User: The target is a tRNA-binding domain-containing protein from the Parcubacteria group.

Target sequence: MELVTIDEFRKIDLRVAKIIAAERIHGSDKLIRLELDLGDPSTSSGQDPSANSINAQAVRGSEESSGSRRSGEQSRTASSGQEKRQVVAGIGTAYTPEELVGREIAIVANLTPRTLVGVESRGMLLAASDEQGEPVILTVEKHVAPGAKIT

Starting minibinder: GPITKAEFDALAEELLDEYAGDNQADRKDLKNIFDMQFEKYGASMSYDEMREAFLDILFIYFQN

Predicted complex (target, then binder):
């Protein structure tokens, strides 16, 4: 059995993310594109709260650009600088997109981006396998904020 | 040398047998993904391109 060191384990950035949108990818019943909420990364990783306050002030200041931006850009900046993340996962035989929205899941957040069938994936959803080999997604027993670090 | 479509399909068939087995719906779904991956490279691909295409499928599509 090959062991890993604590230093090796800590290179993997494991996070809780909230699924805010899900849809099947054309051409596959198994592939689901997930849009994830990772919250404000500076507040969810156990970082200094004063640093998070500074970042929140900076983000708020930038919400009012000097140019006229009437459509979704103003709405996007008004959403408090939450990090959104696209991930593709092969869970569509076990889950429908509709039942996935709102779930809190575990992800690897620091994988090198990959693209499958023209859709970029910037992370990896963590799942167990049942006795039939179907994926069973991991979640938190109690609610945590999106982006909470997993250790 | 370059990997042709026929060679890519032969290797993909081994993955179809291993991961989809006799489930024809799963085989059709996965075969379509292999075809779409190869189309990115036209008539042939390098060994490194083939390796990356299979890794993308293994890590994303199979979620294992």
């Amino acid at each position: 059995m090959e062991l890993v060191t604590i230093d090796e384990f800590r290179k993997i950035d494991l996070r809780v993310a909230k699924i805010i949108a899900a849809e099947r990818i054309h051409g596959s019943d198994k592939l689901i594109r997930l849009e994830l909420d990772l919250g404000d990364p500076s507040t969810s990783s156990g970082q200094d709260p004063s640093a998070n306050s500074i970042n929140a002030q900076a983000v708020r200041g930038s919400e009012e650009s000097s140019g006229s931006r009437r459509s979704g850009e103003q709405s996007r900046t008004a959403s408090s600088g939450q990090e959104k993340r696209q991930v593709v996962a092969g869970i569509g035989t076990a889950y429908t997109p509709e039942e996935l929205v709102g779930r809190e899941i575990a992800i690897v957040a620091n994988l090198t981006p990959r693209t499958l069938v023209g859709v970029e994936s910037r992370g990896m959803l963590l799942a167990a396998s049942d006795e039939q080999g179907e994926p069973v997604i991991l979640t938190v027993e109690k609610h945590v904020a999106p982006g909470a670090k997993i250790t | 040398g370059p990997i042709t479509k026929a060679e890519f399909d032969a290797l993909a068939e081994e993955l179809l047998d291993e991961y989809a087995g006799d489930n024809q719906a799963d085989r059709k779904d996965l075969k379509n993904i292999f075809d779409m991956q190869f189309e990115k490279y036209g008539a042939s691909m390098s060994y490194d391109e083939m390796r990356e295409a299979f890794l993308d499928i293994l890590f994303i599509y199979f979620q294992n």

Model: All structures and outcomes here come from computed predictions, not from measurements of affinity.

User: Round 1 is Asn64Arg, at the binder's tail, where Asn64 has no steady target contact. Does it hurt or help predicted binding?

Model: Neither, so the starting sequence remains the working design. Arg64 only grazes target Gly133, probably too little to matter.

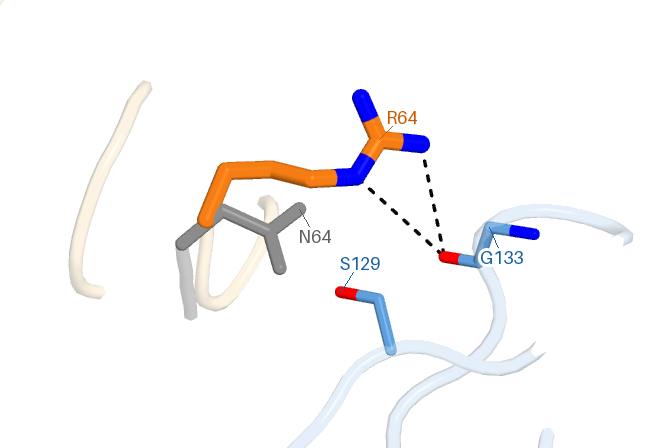
Asn64Arg, with the old side chain gray, the new one orange, and target Ser129 and Gly133 blue. Only one of the repeated predictions is pictured each time, with dashes for its possible hydrogen bonds; the text goes by what most predictions agree on, which may be fewer bonds.

User: Round 2 combines Ile57Met, Ile60Asn and Tyr61His in helix 3. Ile57 brushes target Leu116, Ile60 packs against target Val88 and Leu116, and Tyr61 rests on target Lys30 and Leu31. Good or bad for binding?

Model: Bad, by prediction, so the set is dropped. No reliable pose emerges. More polar side chains may suit this largely nonpolar patch poorly.

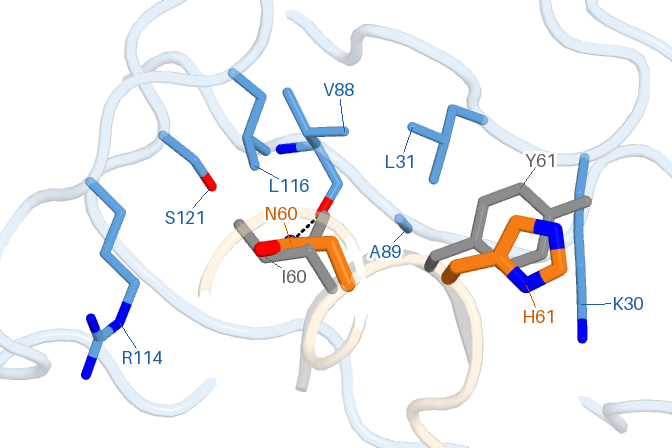
Ile60Asn and Tyr61His, with target Lys30, Leu31, Val88 and Leu116.

User: Round 3 is Tyr61Val, replacing the ring against target Lys30 and Leu31. How does affinity change?

Model: It is predicted to hold steady, and Tyr61 stays. Val61 reaches the same two residues, suggesting that this packing does not require a ring.

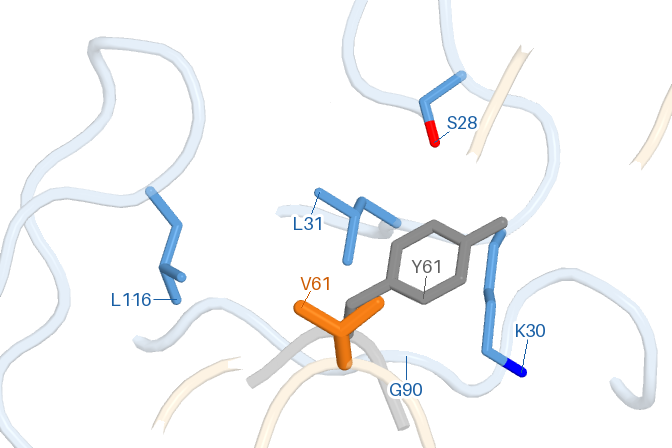
Tyr61Val, with target Lys30 and Leu31.

User: Round 4 is Ile57Lys, at the light contact with target Leu116. Would binding be unaffected?

Model: No, predicted binding drops, and Ile57 stays. The binder cannot be placed confidently. A charge beside the target's leucine may be costly to bury.

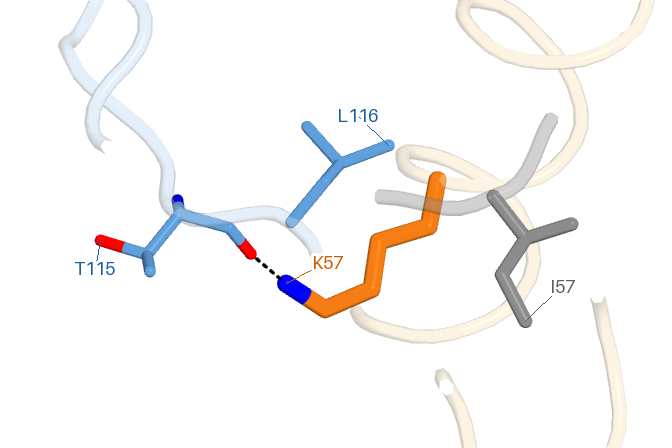
Ile57Lys, with target Thr115 and Leu116.

User: Round 5 brings Asp29Trp, Glu52Arg and Tyr61Phe. Binder Asp29, in helix 2, hydrogen-bonds to target Ser28, Glu52 forms a salt bridge with target Arg114, and Tyr61 meets target Lys30 and Leu31. Do they hurt or help?

Model: They hurt predicted binding and are discarded. With no trustworthy pose, lost hydrogen bonds and repulsion from target Arg114 are only possible explanations.

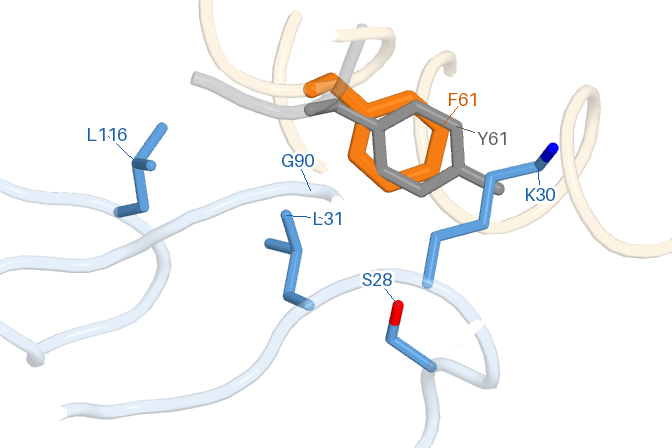
Tyr61Phe, with target Lys30 and Leu31.

User: Round 6 has Glu52Met, Asp56Glu and Ile57Met in helix 3. Both original acids pair with target Arg114, while Ile57 skims target Leu116. Good or bad?

Model: Neither in the predictions, so the working design stands. Met52 loses contact, Glu56 keeps its salt bridge, and Met57 grazes target Thr115 and Leu116. One acid seems sufficient for this arginine.

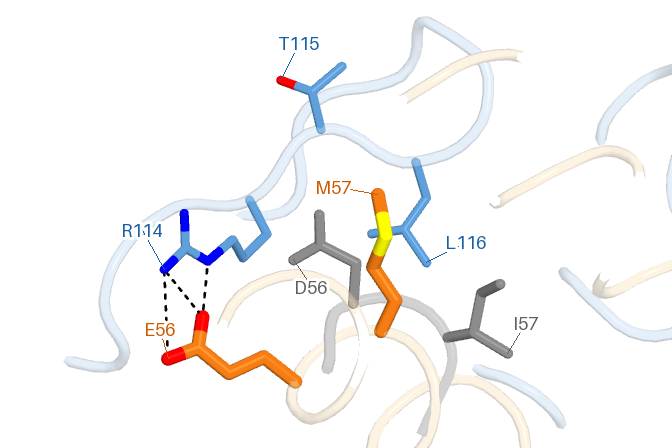
Asp56Glu and Ile57Met, with target Arg114, Thr115 and Leu116.

User: Round 7 joins Met36Ile, Asp56Gln and Ile57Val. Met36, in helix 2, lies against target Val117, Asp56 pairs with target Arg114, and Ile57 borders target Leu116. How does affinity change?

Model: Predicted affinity falls sharply, and the set is rejected. There is no dependable pose. Removing a charge while shortening two nonpolar side chains may loosen the fit, but no single mutation can be blamed.

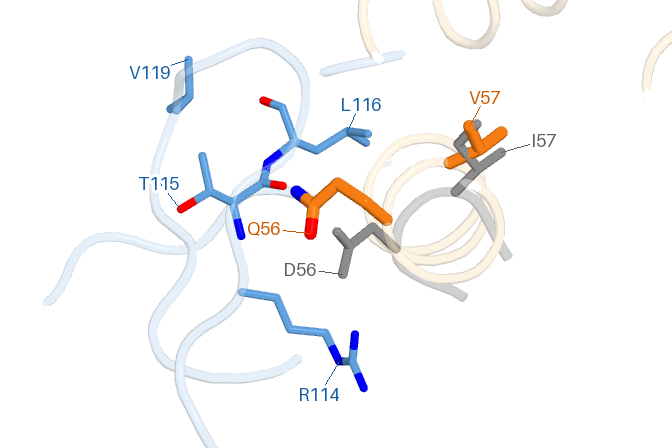
Asp56Gln and Ile57Val laid onto the earlier pose, with target Arg114, Thr115 and Leu116.

User: Round 8 is Met36Phe, Ile60Gly and Tyr61Arg. Met36 contacts target Val117, Ile60 target Val88 and Leu116, and Tyr61 target Lys30 and Leu31. Would binding be unaffected?

Model: No, computed binding drops steeply, with no reliable pose, and none is kept. Glycine removes a packing side chain and may weaken the helix, while arginine could repel target Lys30.

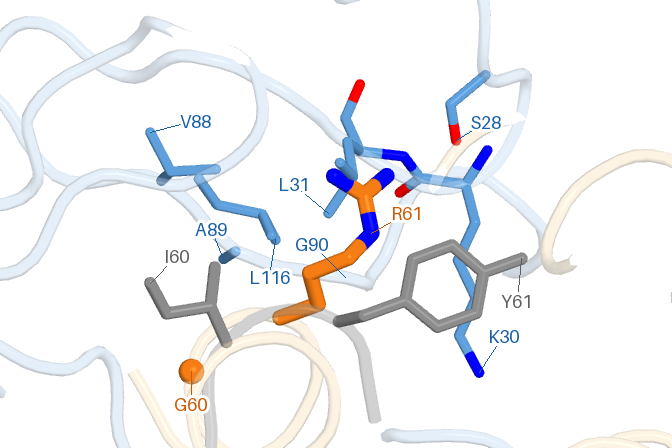
Tyr61Arg and Ile60Gly laid onto the earlier pose, with target Lys30, Leu31, Val88 and Leu116.

User: Round 9 is Tyr61Pro, again opposite target Lys30 and Leu31. Does it hurt or help?

Model: It hurts predicted binding badly and is discarded. No confident placement emerges. Since valine is tolerated here, the likely problem is the backbone: proline lacks an amide hydrogen and may distort this turn of helix 3.

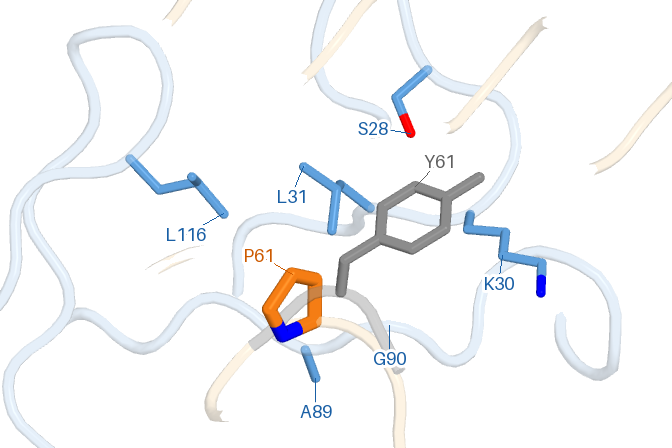
Tyr61Pro, with target Lys30, Leu31 and Gly90.

User: Round 10 combines Met36Ile, Glu52Lys and Leu55Pro. Met36 touches target Val117, while Glu52 pairs with target Arg114 and Leu55 just reaches it. Good or bad?

Model: Neither, as modelled, so nothing is adopted. Ile36 still meets target Val117, while Lys52 and Pro55 have no steady contact. The Glu52 salt bridge looks dispensable. The contacts do not explain why proline is tolerated here.

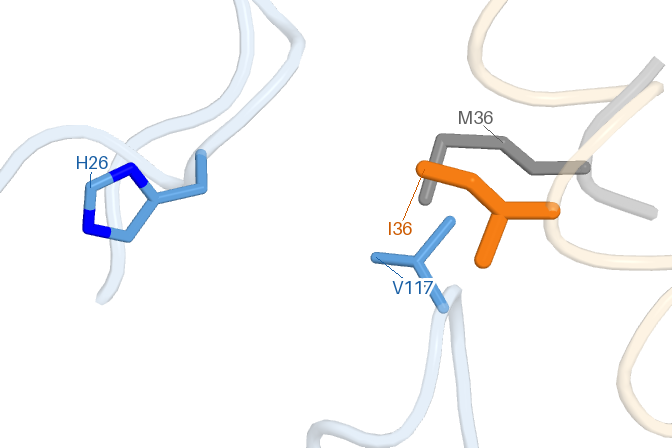
Met36Ile, with target His26 and Val117.

User: Round 11 is Gln63Leu, in the tail, where Gln63 brushes target Met124. How does affinity change?

Model: Expected affinity is about the same, and Gln63 stays. Leu63 only skims target Met124 and Leu125, probably burying little extra surface.

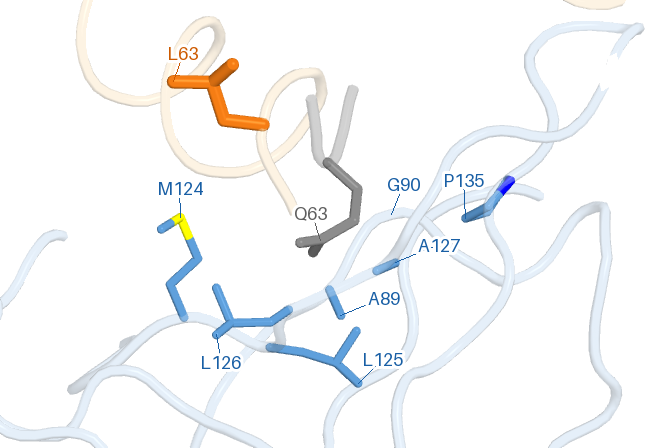
Gln63Leu, with target Met124 and Leu125.

User: Round 12 brings Met36Phe, Gln37Trp and Asp56Thr. Met36 rests on target Val117, Gln37 bonds to that residue's backbone and touches target Leu116, and Asp56 pairs with target Arg114. Would binding be unaffected?

Model: Yes, essentially, in the predictions, so the working design stands. Phe36 grazes target Thr115, Trp37 bonds to its backbone and lies against target Arg114, and Thr56 meets target Leu111 and Arg114. New packing may offset the loss of both salt bridges.

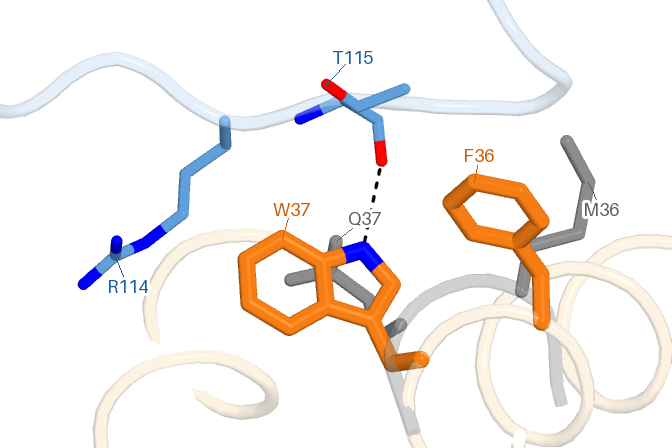
Gln37Trp and Met36Phe, with target Arg114 and Thr115 and the old binder laid onto the new pose.

User: Round 13 is Lys5Glu, in helix 1, where Lys5 has no steady target contact. Does it hurt or help?

Model: It helps predicted binding greatly and enters the working design. Glu5 makes no steady contact either, but helix 2 adjusts: binder Asp29 gains a hydrogen bond to the backbone of target Lys30, and Met36 meets target His26. The Glu52 salt bridge is among the contacts lost. The charge reversal might act through long-range electrostatics or the binder's own fold, but the contacts do not establish why.

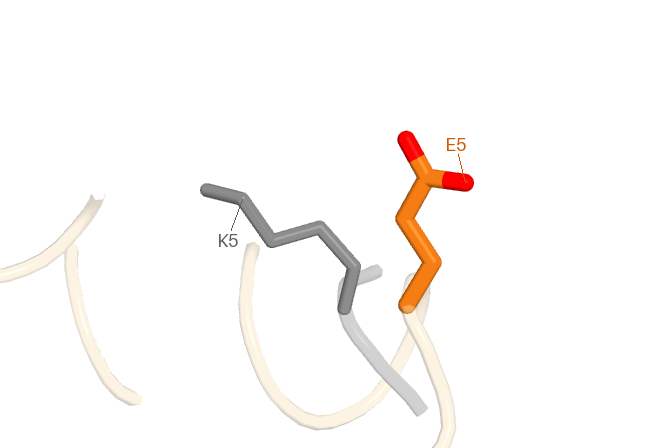
Lys5Glu, with the old binder laid onto the new pose and no target residue close enough to draw.

User: Round 14 is Lys40Arg, in helix 2, where Lys40 now lies against target Gly118. Good or bad?

Model: Neither, by prediction, so Lys40 stays. Arg40 covers target Val117 and Gly118, but binder Tyr41 loses its packing on both, which looks like an even trade.

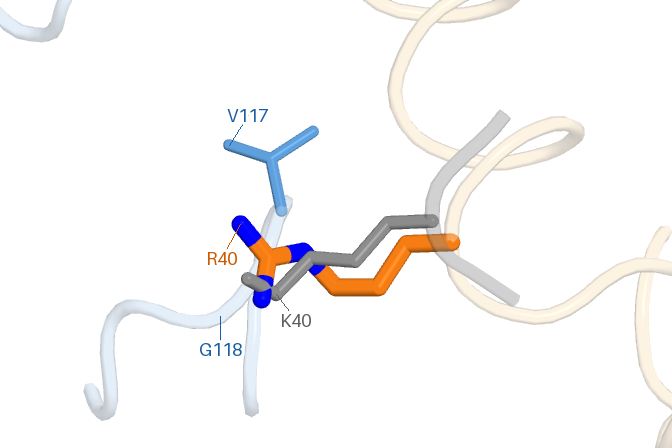
Lys40Arg, with target Val117 and Gly118.

User: Round 15 has Phe59Tyr, Tyr61Lys and Phe62Tyr in helix 3. Phe59 rests on target Met124, Tyr61 on target Lys30 and Leu31, and Phe62 brushes that lysine. How does affinity change?

Model: Predicted affinity falls a long way, and all three are dropped. No pose is reliable. Lys61 might repel target Lys30, though its effect is not isolated.

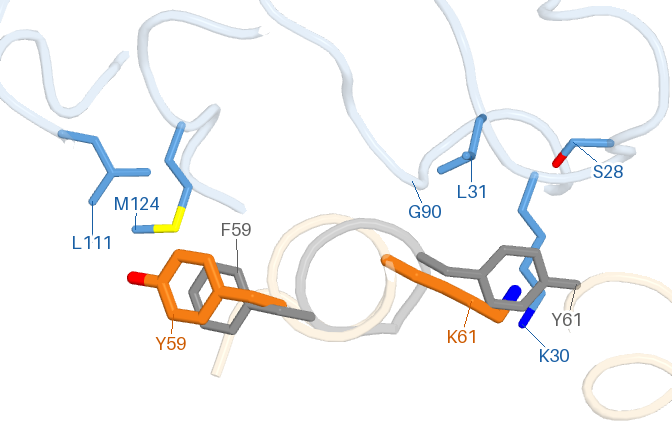
Tyr61Lys and Phe59Tyr, with target Lys30, Leu31, Leu111 and Met124.

User: Round 16 joins Asp26Glu, Ile60Trp and Gln63Glu. Asp26 grazes target Lys30, Ile60 sits against target Val88, Ala89 and Leu116 with a backbone hydrogen bond to target Gly90, and Gln63 bonds to the backbone of target Leu125. Would binding be unaffected?

Model: No, modelled binding drops, so none is kept. Trp60 spreads across target Val88, Leu111, Arg114, Leu116 and Ser121 but loses the Gly90 bond. Neither glutamate holds a contact, and binder Asp29 loses its hydrogen bond to target Ser28. These losses may outweigh the larger ring's packing.

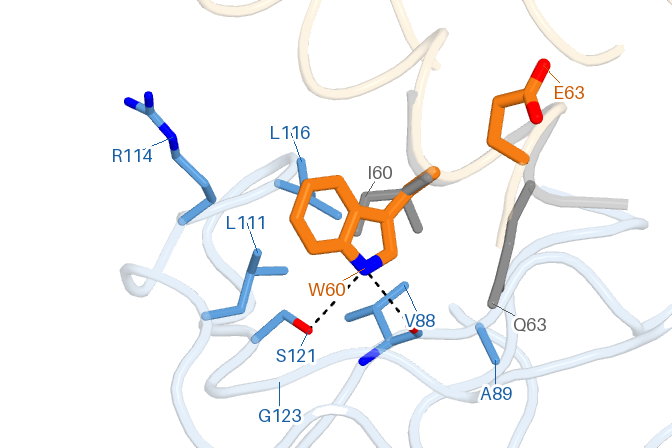
Ile60Trp and Gln63Glu, with target Val88, Leu111, Arg114, Leu116 and Ser121.

User: Round 17 is Gln37Ile, Lys40Asp and Tyr61Phe. Gln37 touches target Val117 and bonds to its backbone, Lys40 meets target Gly118, and Tyr61 covers target Lys30 and Leu31. Do they hurt or help?

Model: They hurt computed binding and are set aside. Ile37 keeps the packing without the hydrogen bond, Asp40 loses contact, and binder Tyr41 lets go of target Val117 and Gly118. Phe61 retains both partners, so a looser helix 2 is a plausible cause.

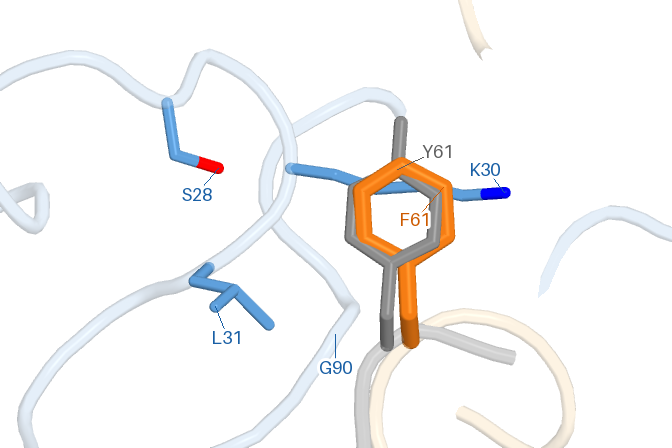
Tyr61Phe, with target Ser28, Lys30, Leu31 and Gly90.

User: Round 18 combines Asp29Thr, Met36Lys and Lys40Arg. Binder Asp29 bonds to target Ser28 and the backbone of target Asp29 and Lys30, Met36 rests on target His26, and Lys40 on target Gly118. Good or bad?

Model: Bad for predicted binding, so the working design stands. The pose shifts, Thr29 bonds instead to the backbone of target Gly27, and Lys36 and Arg40 have no steady contact. Losing the aspartate's hydrogen bonds and the methionine's packing may unseat helix 2.

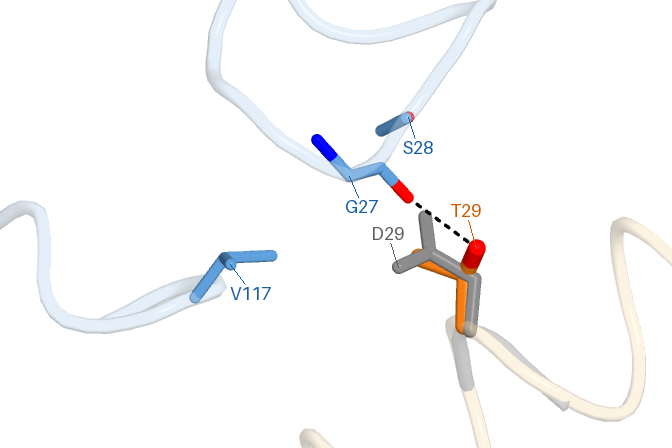
Asp29Thr, with target Gly27, Ser28 and Val117 and the old binder laid onto the new pose.

User: Round 19 brings Ala6Glu, Gln37Ala and Phe59Tyr. Ala6, in helix 1, has no steady contact, Gln37 holds target Val117, and Phe59 lies on target Met124. How does affinity change?

Model: Predicted affinity rises, and all three join the working design. Glu6 has no steady contact, Ala37 only grazes target Val117, and Tyr59 settles against target Leu111 and Arg114. Binder Asp26 also gains a salt bridge to target Lys30. The new packing and added negative charge may both contribute, but no mutation can be credited alone.

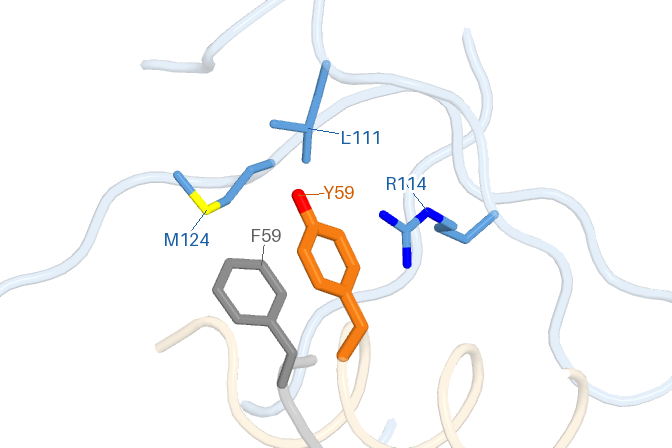
Phe59Tyr, with target Leu111, Arg114 and Met124.

User: Which design comes out best, and what does this target want?

Model: The best carries Lys5Glu, Ala6Glu, Gln37Ala and Phe59Tyr. It has a confidently modelled interface and is predicted to bind far better than the start.

Final sequence: GPITEEEFDALAEELLDEYAGDNQADRKDLKNIFDMAFEKYGASMSYDEMREAFLDILYIYFQN

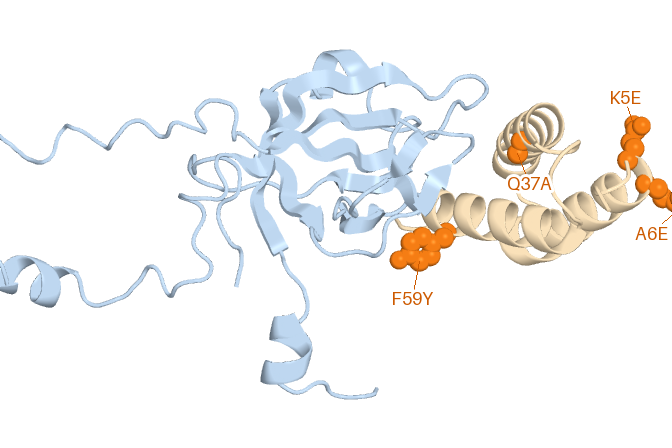
The whole final complex, with the target pale blue, the binder pale orange and side chains that differ from the start as orange spheres.

The predictions favor a nonpolar face on helix 3: Ile57 against target Leu116, Ile60 among target Val88, Leu116 and Ser121, and Tyr61 on target Lys30 and Leu31, where valine also serves. Beside these, Tyr59 packs along target Arg114 and Asp56 pairs with its charge, while Glu52 appears dispensable.

On helix 2, they favor polar partners for the target's loop from Gly27 to Lys30. Binder Asp29 and Asn32 supply hydrogen bonds, and Asp26 a salt bridge. Binder Ile33, Met36 and Tyr41 add packing against target Leu116, His26 and Val117, respectively. Away from the interface, they favor glutamate at binder position 5, the only mutation to improve predicted binding when tried alone.

They disfavor lysine at binder position 57 and proline at 61. With less certainty, because these mutations come in combinations, they also argue against a positive charge at 61 and against replacing binder Asp29 or Ile60, even with a larger residue that touches more of the target.